The target is an ABM domain-containing protein, and the sequence used here may be a single domain of it. The binder is a minibinder of 85 residues that meets the target mainly through two helices.

Target sequence: MILEVAVLDVIAGRTPQFEINFNMAKKLISSIEGFADLQLQRCLEQPNRYILLVNWDTLESHTTGFRQSAVYQEWKKLLHEFYNPFPVVQHYELINEA

Starting design: SNLSPAERAQRKRELLQEERHVESFIAKIQEMARENQAEIDELQRTGGDPAALRRRQLIQRIFKEMLVELRQQLQAVREELKALN

Modelled complex:
Amino acid sequence: MILEVAVLDVIAGRTPQFEINFNMAKKLISSIEGFADLQLQRCLEQPNRYILLVNWDTLESHTTGFRQSAVYQEWKKLLHEFYNPFPVVQHYELINEA
Amino acid sequence: SNLSPAERAQRKRELLQEERHVESFIAKIQEMARENQAEIDELQRTGGDPAALRRRQLIQRIFKEMLVELRQQLQAVREELKALN
């Protein structure tokens, strides 16, 4: 399992539309082989900020399987207009859990 | 309804905003579905890569599912708006 982490800064005033679009867009990413699950969480201190957490079977499931797919092209069309700045995406491996 | 006049007015404004957002998104998905169908038709016409065709057909099915759910959401919003008048 590899965790994709992205902090999403949504353009002010666009968060209601973003959340509606995201609720449907998750159908796209969940169709990818190697997708496990996701969470979208809103920052309580900064209401235009979210964290996207996606679990993938392997790093390549995200970086090659999703990012190089036609599915990702449609994902971008639904979501990328909302971001300012565009997110930095990083990947994490589990070291410990309780 | 147990809402005060001010609460009814605020709820109505929220629902009108949601209605516009859902309508805008339906239009966006319909446009994307038309473009995706054109890709499917071209792949079929030219005998293109079968894996690319299967992926585009899956995307089209997903868009149709999105539209079903969005139309249900729109109907629910409109019925609540009607109940507030």

No binding experiment has been done: the structures and the outcomes below are all computed by a model.

In the starting design, helix 1 of the binder brings H21, F25, K28, M32 and E35 to the target, and helix 2 brings R56, I59, I62, F63, M66, E69 and L70. Two kinds of surface meet them. One is oily, built largely from the target's I20, M24, L28 and L78. F25 rests against I20, N21, M24 and L78, while M66 and L70 also reach M24. I62 sits against K27 and L28. The other is charged. The binder's K28 pairs with the target's E81, E35 with K77, R56 with E74, and E69 with K27. I59 covers A70, V71 and E74, F63 lies against E74, and H21 hydrogen-bonds to Q17 near the edge.

Each candidate below alters the running best, which at the outset is this starting design.

## Candidate 1: F63→K

The change is F63→K, on helix 2 of the binder. This candidate ranks far worse than the running best, which stays as it is.

Before the change, F63 lies against the target's E74. Afterwards the model cannot place K63 with any confidence, so no new contacts can be read. A lysine might be expected to pair with the acidic E74, but the prediction gives no support for that. A likely reason for the drop is the loss of a large, aromatic, water-avoiding side chain in favor of a charged one.

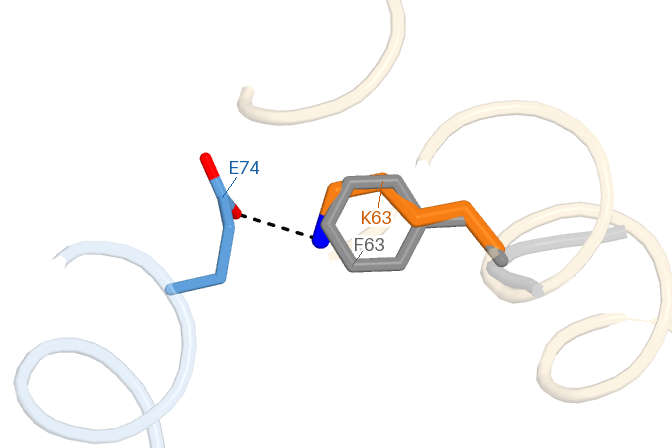
Close-up of F63→K, with the old side chain in gray, the new one in orange and the target's E74 in blue. The close-ups each come from a single predicted structure, whose polar contacts are dashed; a bond that most other predictions lack is treated as absent in the text.

## Candidate 2: I62→S

Next to that position, the change is I62→S. It too falls far behind the running best in the prediction and is not carried forward.

I62 sits against the target's K27 and L28. With serine there, the model again finds no placement it trusts, and the contacts of S62 stay unknown. Serine is smaller and more polar than isoleucine, so it probably offers L28 and the carbon chain of K27 much less to pack against.

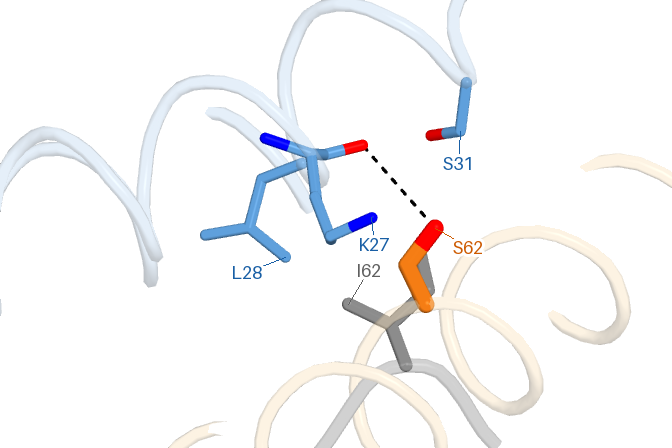
Close-up of I62→S, showing the old and new side chains with the target's K27, L28 and S31.

## Candidate 3: R55→E

Here the change is R55→E, near the start of helix 2. The candidate ranks better than the running best and replaces it, so E55 is carried forward.

R55 makes only glancing contact with the target's A70 and V71. E55 rests against A70 and its side chain hydrogen-bonds to the backbone of that residue. The new contact may account for the gain, though this is a tentative reading from one comparison.

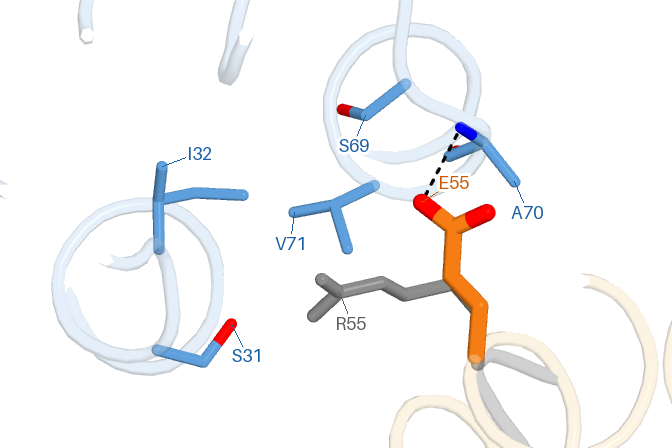
Close-up of R55→E, showing the old and new side chains with the target's S31, I32, S69, A70 and V71.

## Candidate 4: F25→H

The change is F25→H, in the middle of helix 1. Against the running best it ranks far worse, and F25 stays.

F25 touches the target's I20, N21, M24 and L78. H25 keeps I20 and M24 but loses N21 and L78. One turn away, the binder's H21 also gives up its hydrogen bonds and its packing with Q17. Histidine is still aromatic, but it is more polar than phenylalanine, which probably suits this oily patch poorly.

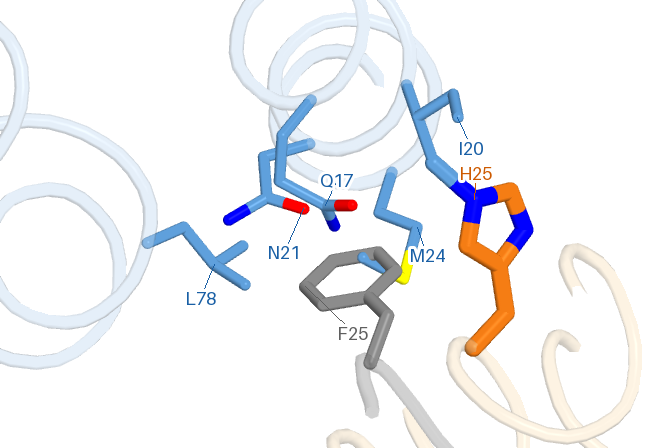
Close-up of F25→H, showing the old and new side chains with the target's Q17, I20, N21, M24 and L78.

## Candidate 5: M66→V

On helix 2, the change is M66→V. The candidate ranks worse than the running best, which is kept.

M66 reaches the target's M24, K27 and L28. V66 still meets M24 and K27 but no longer L28. The binder's E65 gains a salt bridge with K27, and the prediction suggests that this does not make up the difference. Valine is as water-avoiding as the site seems to allow, so its smaller size is the likelier problem.

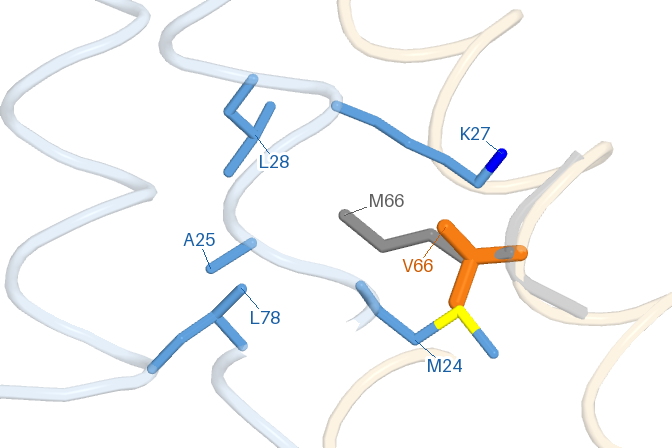
Close-up of M66→V, showing the old and new side chains with the target's M24, A25, K27, L28 and L78.

## Candidate 6: K28→Q

The change is K28→Q, on helix 1. It ranks level with the running best, so K28 remains.

K28 does two things: its side chain hydrogen-bonds to the backbone of the target's K77, and it forms a salt bridge with E81. Q28 keeps the first contact and loses the second, since glutamine carries no charge. The lack of any clear penalty suggests that the pairing with E81 adds little in the model's estimate.

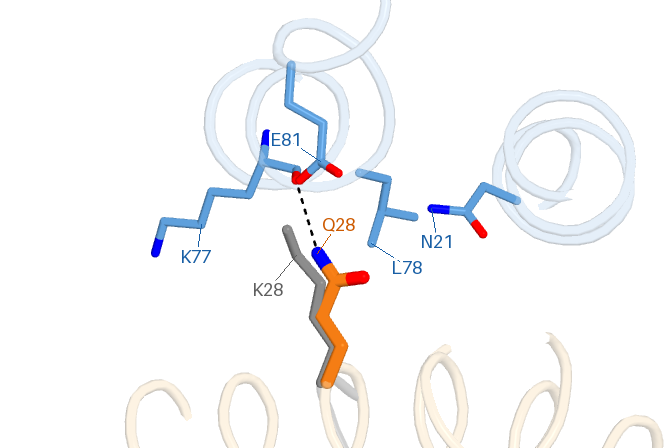
Close-up of K28→Q, showing the old and new side chains with the target's N21, K77, L78 and E81.

## Candidate 7: H21→N

Further toward the start of helix 1, the change is H21→N. The prediction puts it about even with the running best, and H21 is retained.

H21 rests on the target's Q17 and I20, and hydrogen-bonds to Q17 through both its backbone and its side chain. N21 keeps the backbone hydrogen bond and the packing on Q17, but loses the side-chain hydrogen bond and the contact with I20. Asparagine is also polar, and what it retains may be enough at this position.

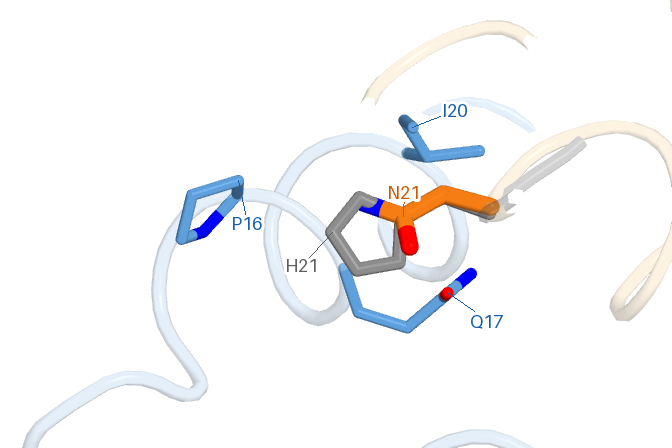
Close-up of H21→N, showing the old and new side chains with the target's P16, Q17 and I20.

## Candidate 8: I59→T

The change is I59→T, on helix 2. This one comes out behind the running best in the prediction and is set aside.

I59 covers the target's A70, V71 and E74. T59 no longer reaches A70 and only grazes V71 and E74. Threonine is smaller and more polar than isoleucine, which fits the thinner contact and may explain the lower rank.

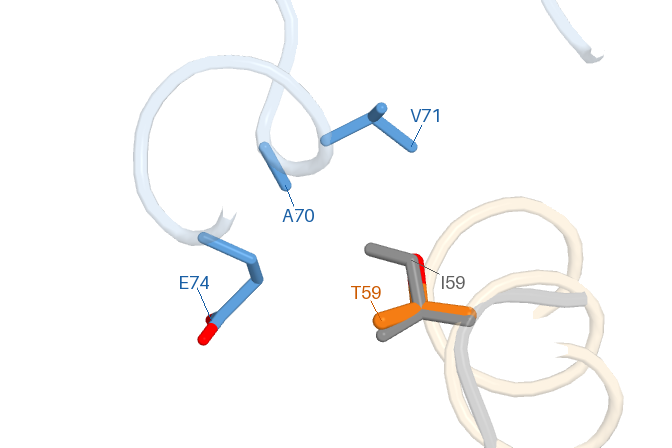
Close-up of I59→T, showing the old and new side chains with the target's A70, V71 and E74.

## Candidate 9: L58→M

Beside I59, the change is L58→M. It neither gains nor loses noticeably against the running best, and L58 stays.

L58 has only slight contact with the target's S31, while M58 settles against it more fully. Both side chains are water-avoiding and of similar size. S31 is small and polar, so a little more packing there probably has little to offer.

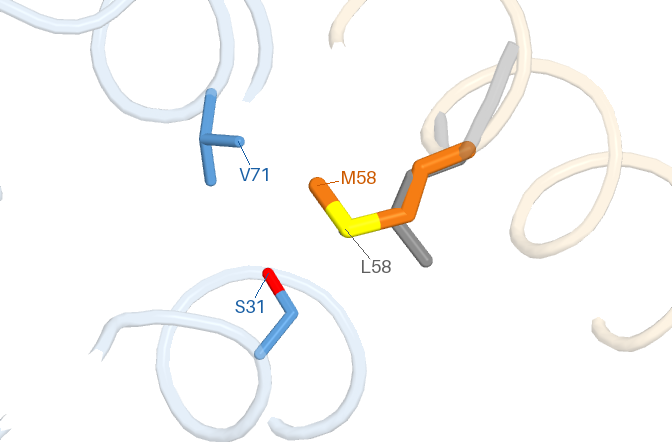
Close-up of L58→M, showing the old and new side chains with the target's S31 and V71.

## Candidate 10: F25→L

Position 25 comes up again, this time with the change F25→L. The candidate ranks better than the running best and takes its place, so the design now carries both E55 and L25.

The contacts do not make the gain obvious. F25 touches the target's I20, N21, M24 and L78, whereas L25 is left with N21. Around it, the binder's H21 trades its hydrogen bonds with Q17 for one with N21, M66 gains contact with L78, and I29 loses contact with L78. Leucine keeps the site water-avoiding, as histidine does not, but that explains only why it is tolerated. Why it should beat phenylalanine remains open.

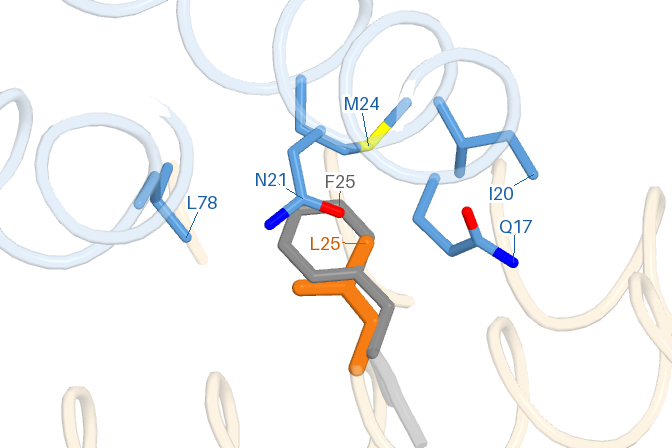
Close-up of F25→L, showing the old and new side chains with the target's Q17, I20, N21, M24 and L78.

## Candidate 11: E69→D

The change is E69→D, on helix 2. It ranks about the same as the running best, and E69 is kept.

In the running best, E69 hydrogen-bonds to the target's N23, rests on M24 and forms a salt bridge with K27. D69 holds on to the salt bridge alone. Aspartate has the same charge on a shorter side chain, so the preserved attraction to K27 may be what matters most here.

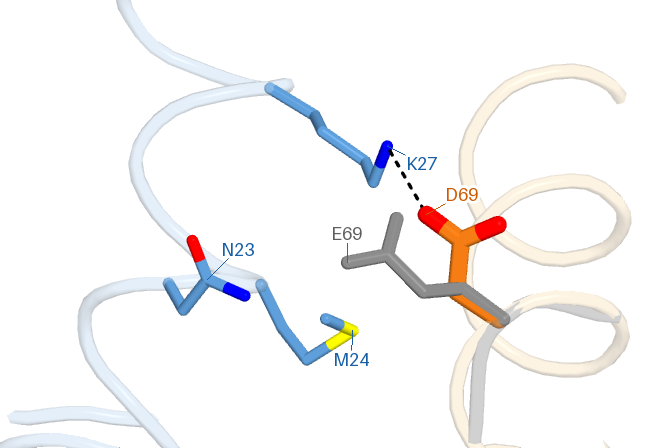
Close-up of E69→D, showing the old and new side chains with the target's N23, M24 and K27.

## Candidate 12: E55→T

Back at position 55, the change is E55→T. The result is level with the running best, and E55 stays.

E55 rests on the target's A70 and hydrogen-bonds to its backbone. T55, shorter and uncharged, only skims A70 and V71. Losing the hydrogen bond without a visible cost hints that this contact matters less than it appeared when E55 first came in.

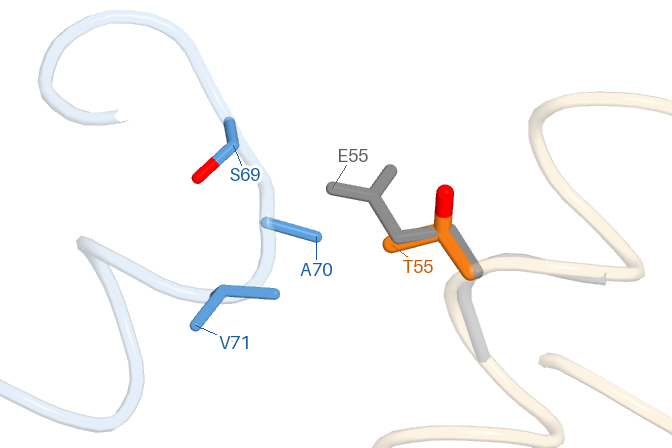
Close-up of E55→T, showing the old and new side chains with the target's S69, A70 and V71.

## Candidate 13: E55→R

The change is E55→R, which restores the starting residue, now alongside L25. There is no clear difference from the running best, so E55 remains.

R55 gives up the hydrogen bond and the packing on the target's A70, and rests on V71 instead. The earlier advantage of glutamate over arginine therefore does not show again in this context. Reversing the charge has no evident effect, so charge at this position is probably not decisive.

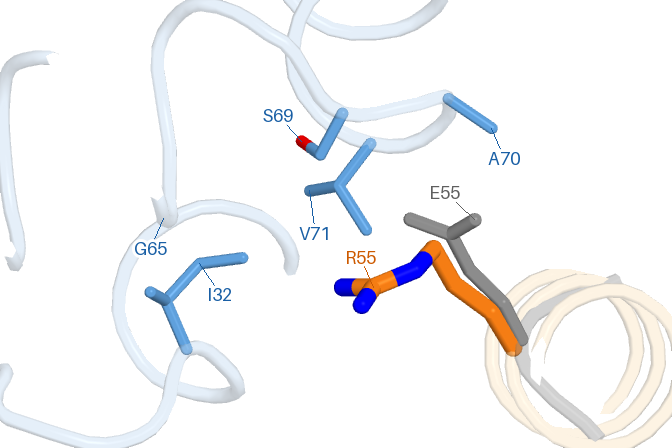
Close-up of E55→R, showing the old and new side chains with the target's I32, G65, S69, A70 and V71.

## Candidate 14: E55→D

With E55→D, the acid is kept and the side chain shortened. The candidate ranks about equal to the running best, which does not change.

E55 has its hydrogen bond and packing at the target's A70, while D55 has no lasting contact with the target at all. Even so, the predicted rank holds. The simplest inference is that direct contact from this position contributes little.

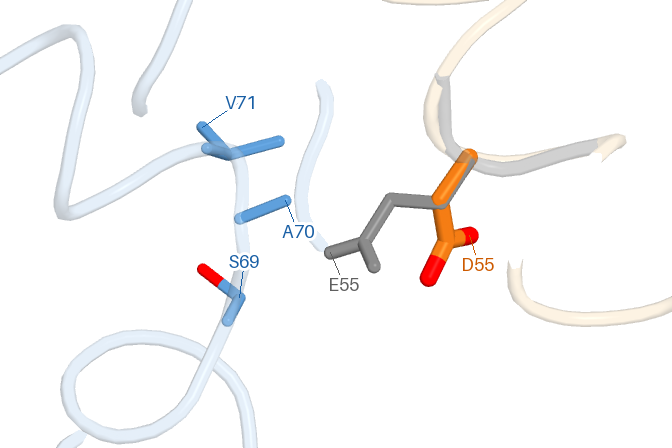
Close-up of E55→D, showing the old and new side chains with the target's S69, A70 and V71.

## Candidate 15: E35→Q

On helix 1, the change is E35→Q. It ranks on a par with the running best, and E35 is retained.

E35 forms a salt bridge with the target's K77. Q35 is close in size but uncharged, and it makes only marginal contact with that lysine. The pairing seems to add little to the predicted binding, perhaps because it is a single charged contact beside a larger packed surface.

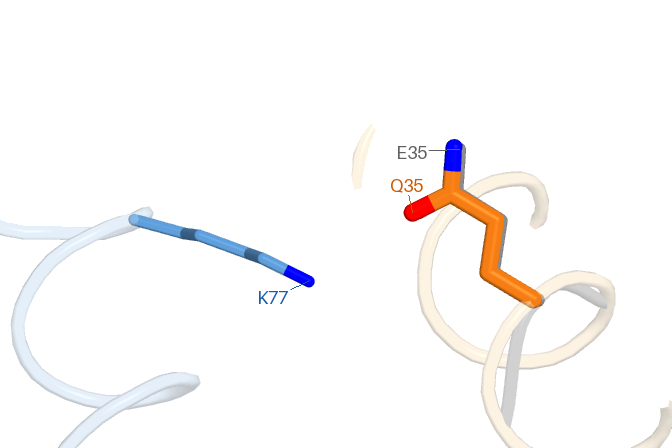
Close-up of E35→Q, showing the old and new side chains with the target's K77.

## Candidate 16: V77→I

The change is V77→I, toward the far end of helix 2. The prediction shows no real difference from the running best, and V77 stays.

Neither V77 nor I77 has a lasting contact with the target. The two side chains are both water-avoiding and differ little in size, so a neutral result is unsurprising.

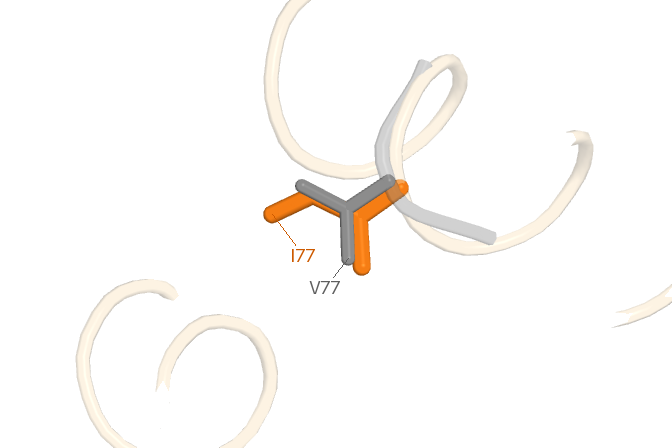
Close-up of V77→I, showing the old and new side chains, with no target residue close enough to be drawn.

## Candidate 17: E55→I

Position 55 now receives a water-avoiding residue, through the change E55→I. It ranks much the same as the running best, and E55 is kept.

The hydrogen bond and packing of E55 at the target's A70 give way to light contact with A70 and V71. An oily side chain does no better here than a charged or polar one, which suggests that the position is only loosely engaged with the target.

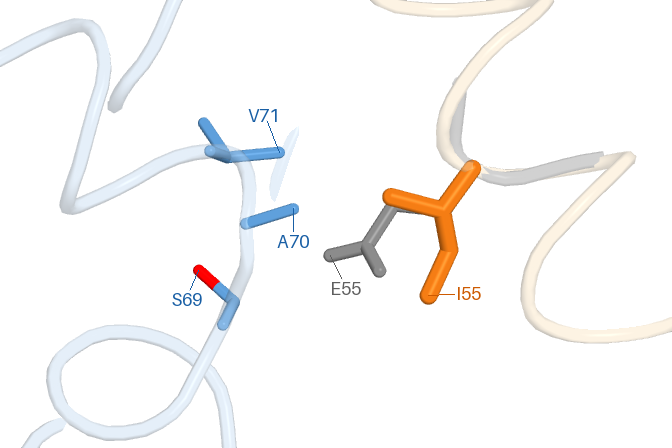
Close-up of E55→I, showing the old and new side chains with the target's S69, A70 and V71.

## Candidate 18: L25→D

The change is L25→D, on helix 1. This candidate ranks far worse than the running best, and L25 stays.

L25 rests on the target's N21. D25 instead hydrogen-bonds to Q17, while the binder's H21 loses its packing on Q17 and I20 and its hydrogen bond to N21. Two new contacts appear, from I29 to M24 and from R56 to A70, but they do not rescue the prediction. A negative charge beside the target's I20, M24 and L78 is probably costly, and the hydrogen bond to Q17 does not offset it.

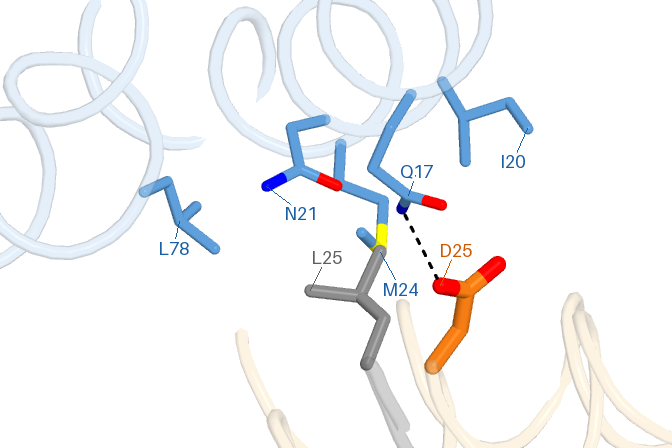
Close-up of L25→D, showing the old and new side chains with the target's Q17, I20, N21, M24 and L78.

## The design that stands

The overall best is the starting design with two changes, R55→E and F25→L. It is predicted to rank far better than the start, and the model is confident in its interface.

Final design: SNLSPAERAQRKRELLQEERHVESLIAKIQEMARENQAEIDELQRTGGDPAALRERQLIQRIFKEMLVELRQQLQAVREELKALN

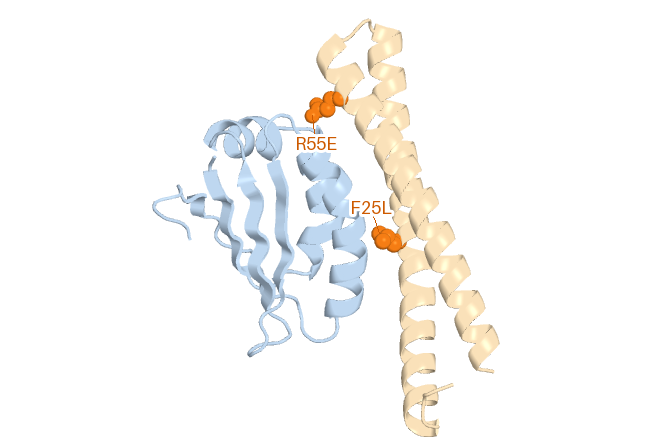
The whole final complex, with the target in pale blue, the binder in pale orange and the side chains that differ from the start as orange spheres.

## What this target wants from a binder

The predictions favor a water-avoiding core on the binder, set against the target's two neighboring helices. On helix 2, I62 against K27 and L28 and F63 against E74 look most sensitive: serine at the first and lysine at the second both rank far worse. I59 and M66 matter too, in a milder way. Threonine at 59 and valine at 66 each rank worse, so both positions seem to want bulky, water-avoiding side chains.

Position 25 on helix 1 asks for the same character. Leucine ranks above phenylalanine, while histidine and aspartate do badly in the comparisons made. Contact with more target residues is not a reliable guide here, because leucine touches fewer of them than phenylalanine does.

The polar rim is more forgiving. Losing the salt bridge from K28 to E81, or the one from E35 to K77, makes no clear difference when each is tried alone; losing both together is untested. H21 tolerates asparagine, and E69 tolerates aspartate, which keeps the negative charge facing K27.

Position 55 calls for caution. Glutamate ranks above arginine in the starting context, yet once L25 is present, arginine, threonine, aspartate and isoleucine all rank level with it. It is best treated as a permissive position rather than one that needs an acid. Positions 58 and 77 also look neutral to the small changes tried. M32, R56 and L70 touch the target but were never varied, so their importance is unknown.

The predictions favor protecting the packed core first, and avoiding polar or charged replacements at 25, 62 and 63 and smaller ones at 59 and 66. Single polar contacts at the rim come second, since gaining or losing one rarely shifts the predicted rank.